# A helical minibinder on the surface of a bacterial SET domain

The surface this binder covers belongs to a bacterial SET domain-containing protein. It includes a strand with aromatic side chains and backbone groups available for hydrogen bonding, a glutamate-rich helix, acidic loops, and a second helix that offers a hydrophobic patch.

Target sequence: MPFIEQVSVKKSPLHGKGIFSNLLIPADTLILVIKGEYIDGAECERRENEEDNVYIFWNGEDSYIDTNNSDKIKFINHDCKPNCYVDNDDEDNLCLYAIRDIIEDEELTIDYGYDEIYENCNCSSCSNQ

The binder has 88 residues and meets this surface with three helices and the loop between helices 2 and 3.

Starting binder: GLKPATEADKARLKELFRQLRAAIRDLYAAMRAGKKKEILALKIEIESLMAQIKSLLSRVKFNVKLSPSFGLLMKEANKLVDYVKKNQ

Folding the sequences together gives this model.
């Protein structure tokens, strides 16, 4: 995919590693397809609980994608005011899209839904309050 | 501030999310089958599970990364509850 080659994994001030843009990425650009092992909820639970896997995306209903073996997408970090979003395309692929123009060297982030589970999130946007 | 999550708190959170995953799966199946009584029962269960998860997380601090699935499931649960309310 052409745009996956235009992002790089680097050390992130947010947490551990992150994904950074190598160039301007226009709003609504398809950046990458989220690839990994498709599993059900029972296997997702087993991996999260027994293997401490923190790289699993919900993919609708009882479908999940384990990205632990991915080169890039596993490193995407959370922000409550993100510049990327995740959605399914017409073929039920889970895809990463730009919300707005993402400038060169800007970190890509998505909303993990932490505002639905944490009262006080520690992401960049919440830490500036 | 909030006290650190104990092992019991971690186990409780995992169990609540296990139940939430199953309830969401079952709600989708009930909606496809048109089982109105089951749809309403599952909406109530999901609301209770979300409230229990939020209550637990309001009392303790989890200092570890959670996979994206956790927050995404909570967002979906909210959407499904709203959808069922609008179609009652």
């Amino acid at each position: 995919m052409p745009f996956i080659e235009q992002v790089s994994v680097k050390k992130s001030p947010l947490h551990g590693k992150g994904i950074f843009s190598n160039l301007l990425i226009p709003a609504d650009t398809l950046i990458l397809v989220i690839k990994g092992e498709y599993i059900d909820g029972a296997e997702c639970e087993r991996r999260e609980n027994e293997e401490d896997n923190v790289y699993i995306f919900w993919n609708g209903e009882d479908s999940y994608i384990d990205t632990n073996n991915s080169d890039k997408i596993k490193f995407i970090n959370h922000d409550c005011k993100p510049n990327c979003y995740v959605d399914n395309d017409d073929e039920d692929n889970l895809c990463l899209y730009a919300i707005r123009d993402i400038i060169e060297d800007e970190e890509l982030t998505i909303d993990y839904g932490y505002d639905e589970i944490y009262e006080n999130c520690n992401c960049s946007s919440c830490s500036n309050q | 501030g909030l006290k650190p999550a104990t092992e019991a708190d971690k186990a409780r959170l995992k169990e609540l999310f296990r139940q939430l995953r199953a309830a969401i799966r079952d709600l989708y199946a009930a909606m496809r089958a048109g089982k109105k009584k089951e749809i309403l029962a599952l909406k109530i269960e999901i609301e209770s599970l979300m409230a229990q998860i939020k209550s637990l997380l309001s009392r303790v601090k989890f200092n570890v990364k959670l996979s994206p699935s956790f927050g995404l499931l909570m967002k979906e649960a909210n959407k499904l509850v709203d959808y069922v309310k609008k179609n009652q």

Every structure and outcome here reflects how a computational prediction sees the interface, and none comes from an experiment. Each variant is built from, and compared with, the baseline, meaning the best design so far.

## In and around helices 2 and 3

The first variant changes L to M at position 72, in helix 3, and the modelled interface improves. The leucine's contact is a backbone hydrogen bond to target Y112, whereas the methionine lies against target F57 and W58. Its longer, flexible side chain plausibly fits these rings better. Elsewhere, binder K54 gains a salt bridge to target E116, and binder S67 gains hydrogen bonds to the backbone of target N53 and V54. M72 enters the baseline.

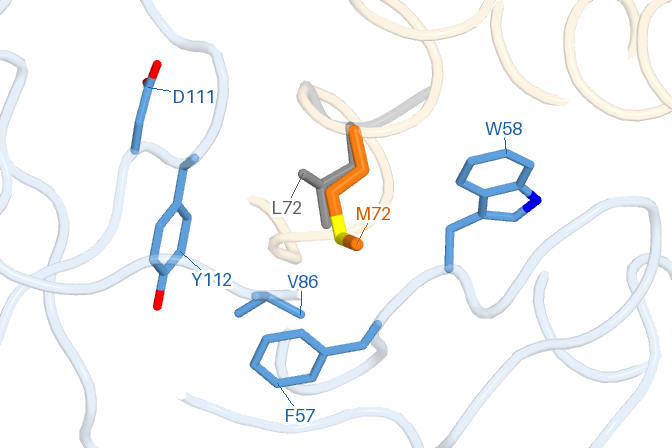
L to M at position 72, with the old side chain in gray, the new one in orange, and target F57, W58, D111 and Y112 in blue. The close-ups each come from a single predicted structure, whose polar contacts are dashed; the text counts only contacts that most of the models share.

Next come L to F at position 57, in helix 2, and F to A at position 70, in helix 3, a pair the calculation favors. Binder F57 keeps the leucine's contacts with target I117 and Y118, probably covering that hydrophobic patch more fully. At position 70, a ring resting against the charged target E48 gives way to a methyl group that just grazes target I117.

Binder M72 recovers the backbone bond to target Y112 and binder M74 gains contact with target I117, while binder S67 loses its newly acquired bonds. Either substitution could account for the gain, and both are carried forward.

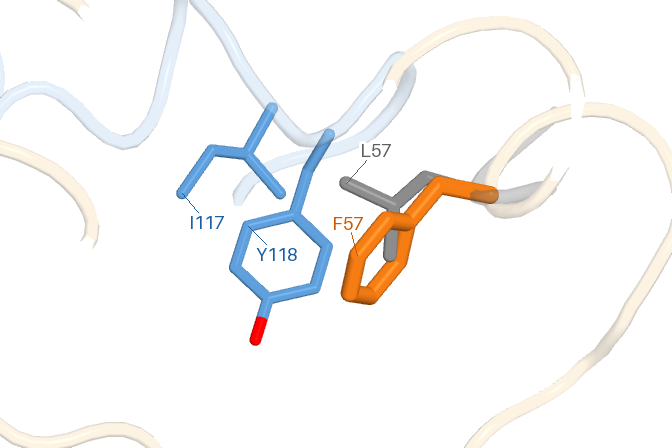
L to F at binder position 57, beside target I117 and Y118.

With V to A at position 60, the modelled interface is essentially unchanged. Neither side chain at this loop position makes lasting contact with the target, so there seems little to gain or lose. The baseline keeps V60.

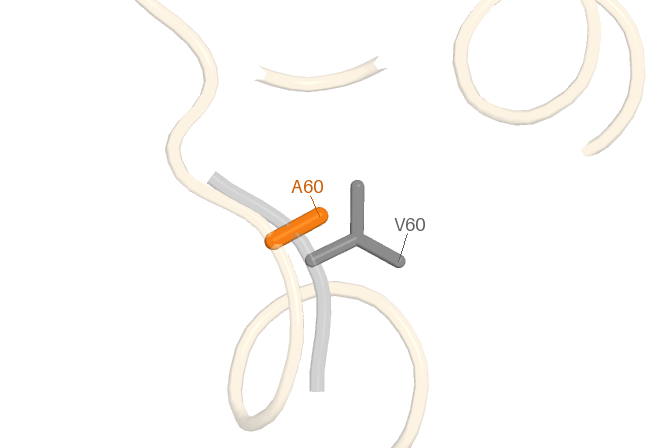
V to A at position 60, with no target residue near enough to show.

Changing K to I at position 54, in helix 2, is neutral in the calculation. The lysine forms a salt bridge with target E116, which the isoleucine only brushes. That bridge may be worth little, or its loss may be offset as binder S67 regains its bonds to target N53 and V54. K54 stays.

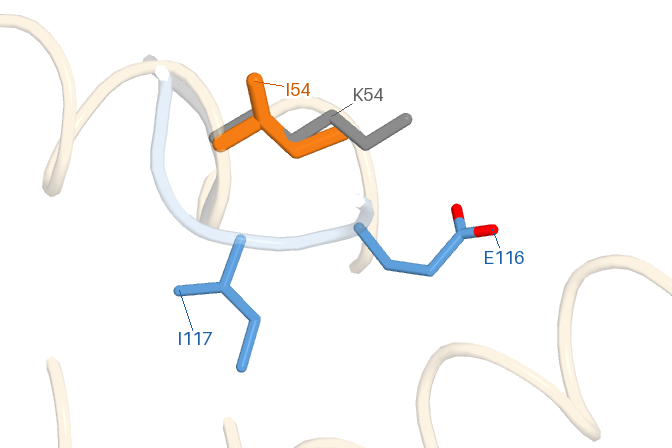
K to I at position 54, near target E116 and I117.

## The loop and the surrounding helices

A variant combines R to M at position 18, in helix 1, with L to A at position 66, in the loop, and the modelled interface deteriorates sharply. Methionine preserves the arginine's contact with target E45. Alanine gives up the leucine's contact with target I117 and only skims target V54, Y112 and Y114. Lost hydrophobic contact is a reasonable explanation, though removing a positive charge beside a glutamate could also matter. Neither substitution is kept.

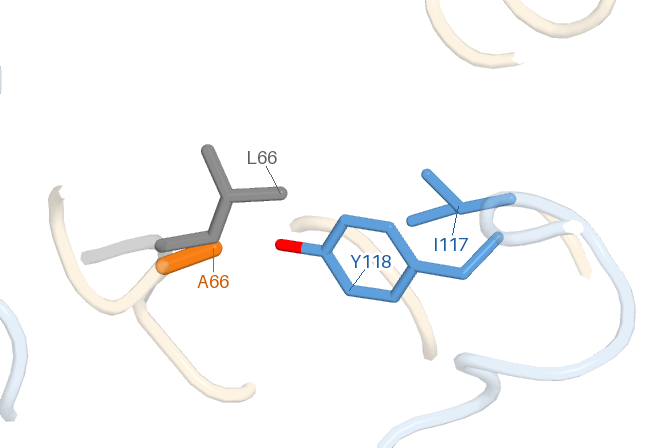
L to A at position 66, shown with target I117 and Y118.

R to P at position 25, in helix 1, together with K to R at position 65, in the loop, comes out level with the baseline. The proline touches target E61 as well as the arginine's partner, D62. Position 65 trades contact with target V54 for a hydrogen bond to target Y112. Proline usually strains a helix, so a cost and a gain may be cancelling, or both may be small. The baseline stands.

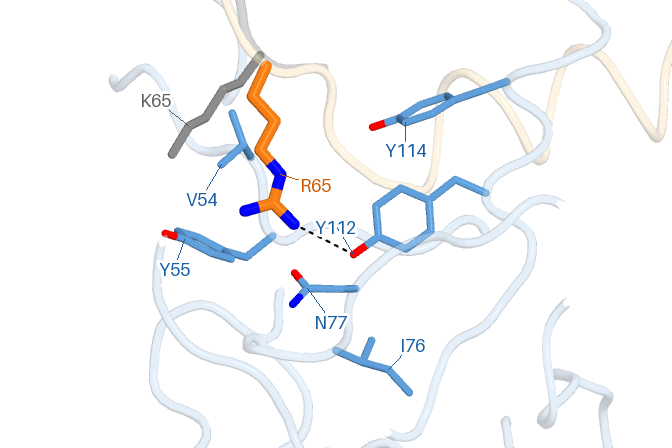
K to R at position 65, among target V54, Y55, Y112 and Y114.

Pairing S to H at position 58, in helix 2, with E to L at position 76, in helix 3, is strongly disfavored by the calculation. The histidine hydrogen bonds to target E119, which the serine hardly reaches, and the leucine sits against target W58 as the glutamate does. These contacts do not explain the decline, and the pair is dropped.

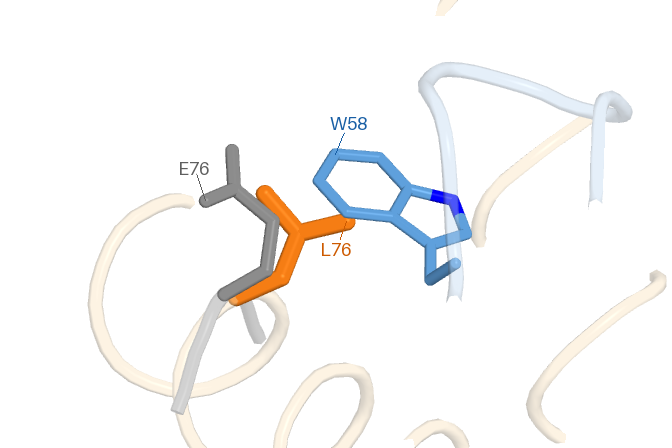
E to L at position 76, next to target W58.

When K to D at position 65 accompanies L to F at position 73, in helix 3, the modelled interface deteriorates markedly. The aspartate still touches target V54, while the phenylalanine keeps target W58 and adds target Y64. A negative charge may suit this acidic target poorly, given that lysine and arginine are both accommodated at position 65. The larger ring could also crowd its site. The baseline retains K65 and L73.

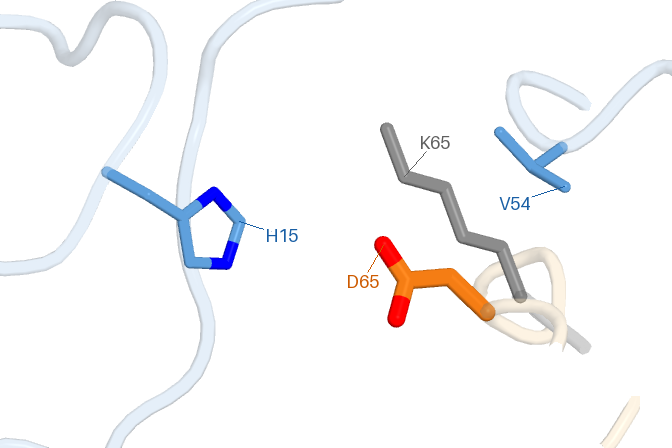
K to D at position 65, with target H15 and V54.

The next variant carries K to E at position 54 and S to T at position 67, in the loop, and the calculation heavily disfavors it. Position 54 loses its salt bridge to target E116. Threonine keeps the serine's hydrogen bond to target E48 but loses the one to the backbone of target I56, and neighboring binder K65 and P68 also shed contacts.

Since isoleucine at position 54 gives up the same bridge without a net penalty, the likelier causes are the new negative charge or a loop displaced by threonine's extra methyl group. Both substitutions are discarded.

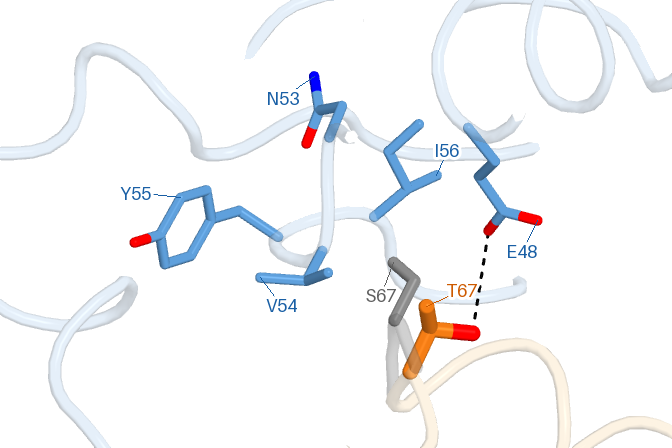
S to T at position 67, alongside target E48, N53, V54, Y55 and I56.

## Aromatic contacts and their polar neighbors

On its own, Y to E at position 28, in helix 1, makes the modelled interface deteriorate steeply. The tyrosine rests against target W58 and E61, and the glutamate scarcely reaches either. The substitution probably costs twice, removing a broad ring from the tryptophan and bringing a negative charge toward an acidic loop. Y28 remains.

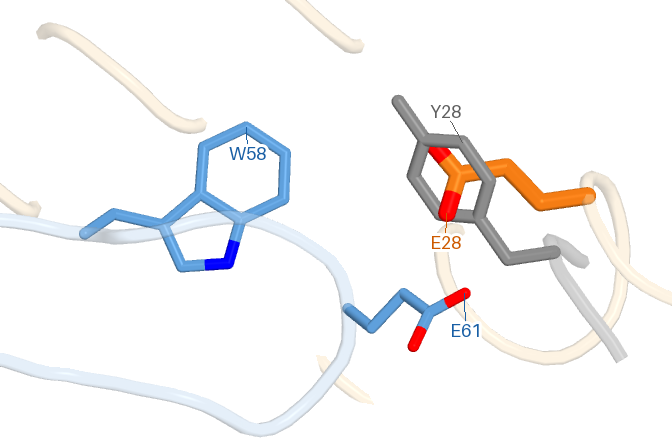
Y to E at position 28, facing target W58 and E61.

Substituting F to Y at binder position 57 makes no appreciable difference to the calculation. Both rings contact target I117 and Y118, and the added hydroxyl appears to contribute nothing. The baseline keeps phenylalanine.

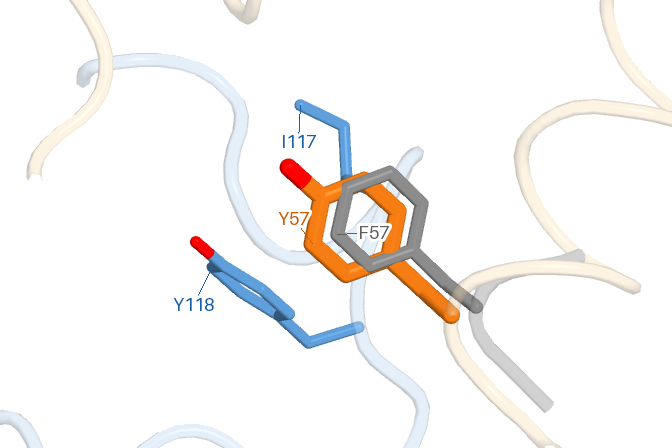
F to Y at binder position 57, against target I117 and Y118.

After K to R at position 14, in helix 1, the modelled interface holds steady. Each of these long, positive side chains lies against target N49, which suggests they are interchangeable here. K14 is retained.

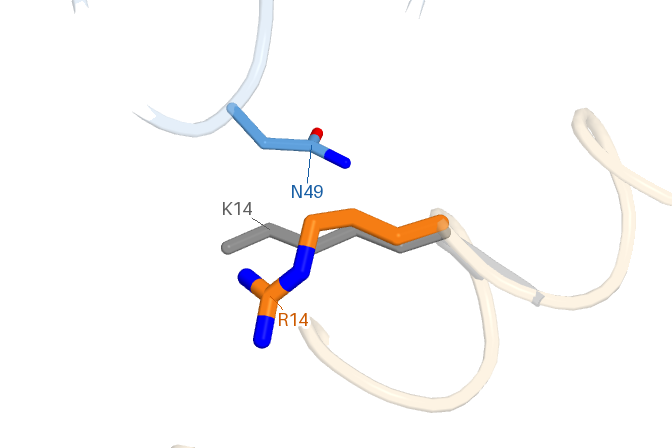
K to R at position 14, beside target N49.

K to L at position 14 plus P to E at position 68, at the start of helix 3, is disfavored by a wide margin in the calculation. Leucine maintains the contact with target N49. The proline nestles among target Y55, F57 and Y112, whereas the glutamate loses Y55 and hydrogen bonds to the backbone of target W58.

Nearby, binder S67 loses its bond to the backbone of target I56, and binder M72 parts from target F57. A charge in this aromatic site looks the more likely cause, although the variant does not isolate it. Neither change is adopted.

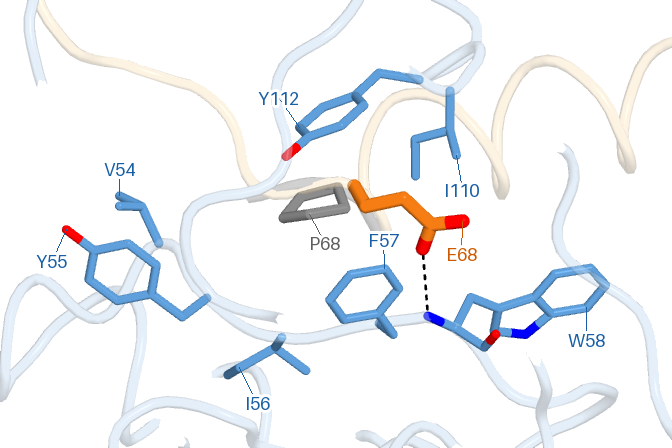
P to E at position 68, surrounded by target Y55, I56, F57, W58 and Y112.

## The acidic rim

Reversing a charge with K to E at position 75, in helix 3, leaves the modelled interface about where it was. A salt bridge to target D111 disappears, and the glutamate sits near the like charges of target D111 and D115. Binder L66 gains a backbone hydrogen bond to target Y114, which might compensate, but the contacts do not fully explain the tolerance. The baseline keeps K75.

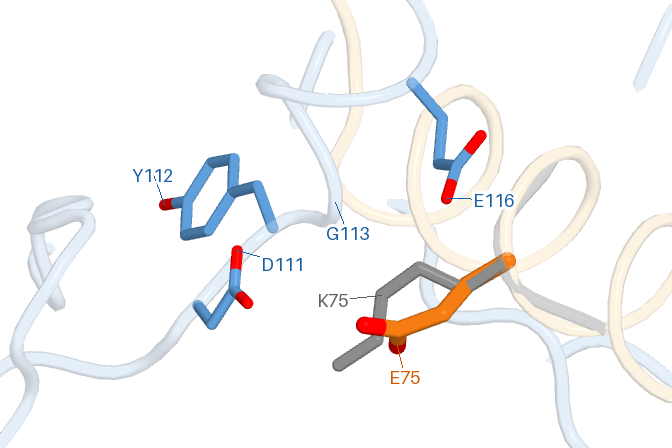
K to E at position 75, near target D111, Y112, G113 and E116.

With R to N at position 25 and R to K at position 32, both in helix 1, the modelled interface deteriorates. The asparagine keeps the contact with target D62 and adds a hydrogen bond, and the lysine preserves the salt bridge to target E61. The contacts offer no clear cause. Lost charge at position 25 is a doubtful explanation, because the proline variant also lacks it. Both arginines stay.

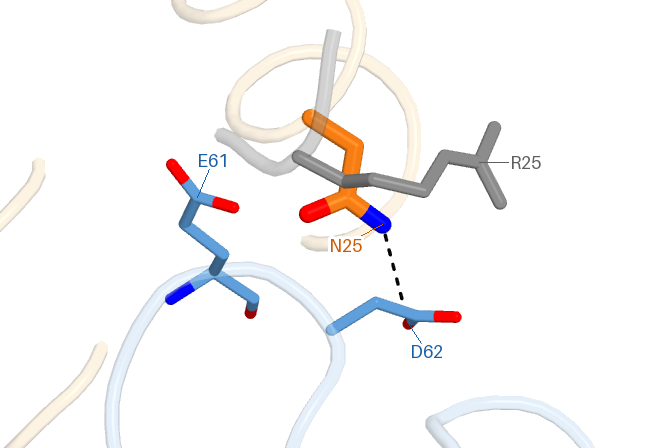
R to N at position 25, with target E61 and D62.

Combining R to K at position 32 with M to F at position 74, in helix 3, is disfavored by the calculation. Binder K32 again bridges to target E61. The methionine spans target E116 and I117, but the phenylalanine touches only I117, and target E116 exchanges its salt bridge with binder K54 for a hydrogen bond with binder N78. The rigid ring may fit less well, yet K32 appears in both this variant and the previous one and could be responsible. The baseline is unchanged.

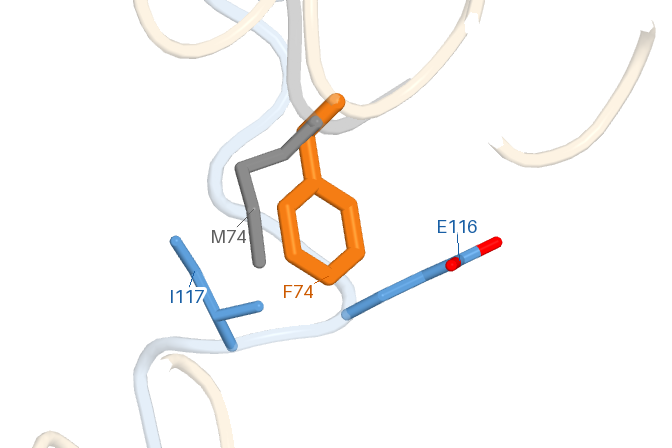
M to F at position 74, next to target E116 and I117.

## The whole interface

The best design carries L to F at position 57, F to A at position 70 and L to M at position 72. The calculation favors it greatly over the start and predicts its interface with confidence.

Final binder: GLKPATEADKARLKELFRQLRAAIRDLYAAMRAGKKKEILALKIEIESLMAQIKSLFSRVKFNVKLSPSAGMLMKEANKLVDYVKKNQ

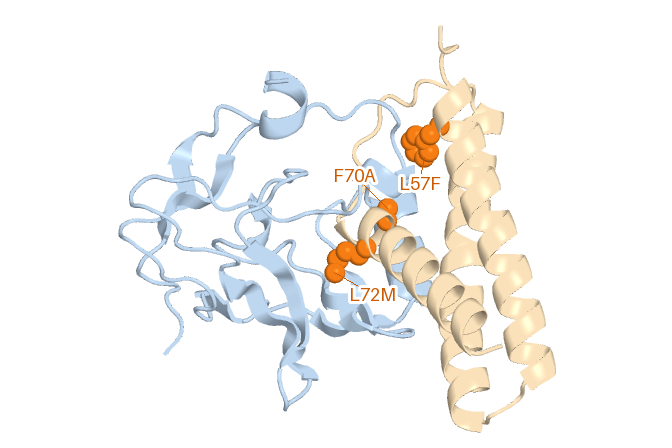
The final complex, with the target in pale blue, the binder in pale orange and the substituted side chains as orange spheres.

The predictions favor a binder that covers the target's aromatic strand, with methionine at position 72 against target F57 and W58, and tyrosine at position 28 against target W58 and E61. Single substitutions support both choices. At target I117 and Y118, binder position 57 can be phenylalanine or tyrosine, in a design with a small alanine at position 70.

Paired substitutions suggest, less firmly, keeping a hydrophobic leucine at binder position 66, a serine at 67 that bonds to target E48 and the I56 backbone, a proline at 68 among the target's rings, and a flexible methionine at 74. Binder R21 and S69 also engage target E48, though neither is varied.

Around the rim, the modelled interface tolerates losing the salt bridge from binder position 54 or 75. The predictions argue against an acidic side chain at position 28, and possibly at 54, 65 and 68. They also counsel caution with lysine at 32, phenylalanine at 73, and the combination of histidine at 58 with leucine at 76.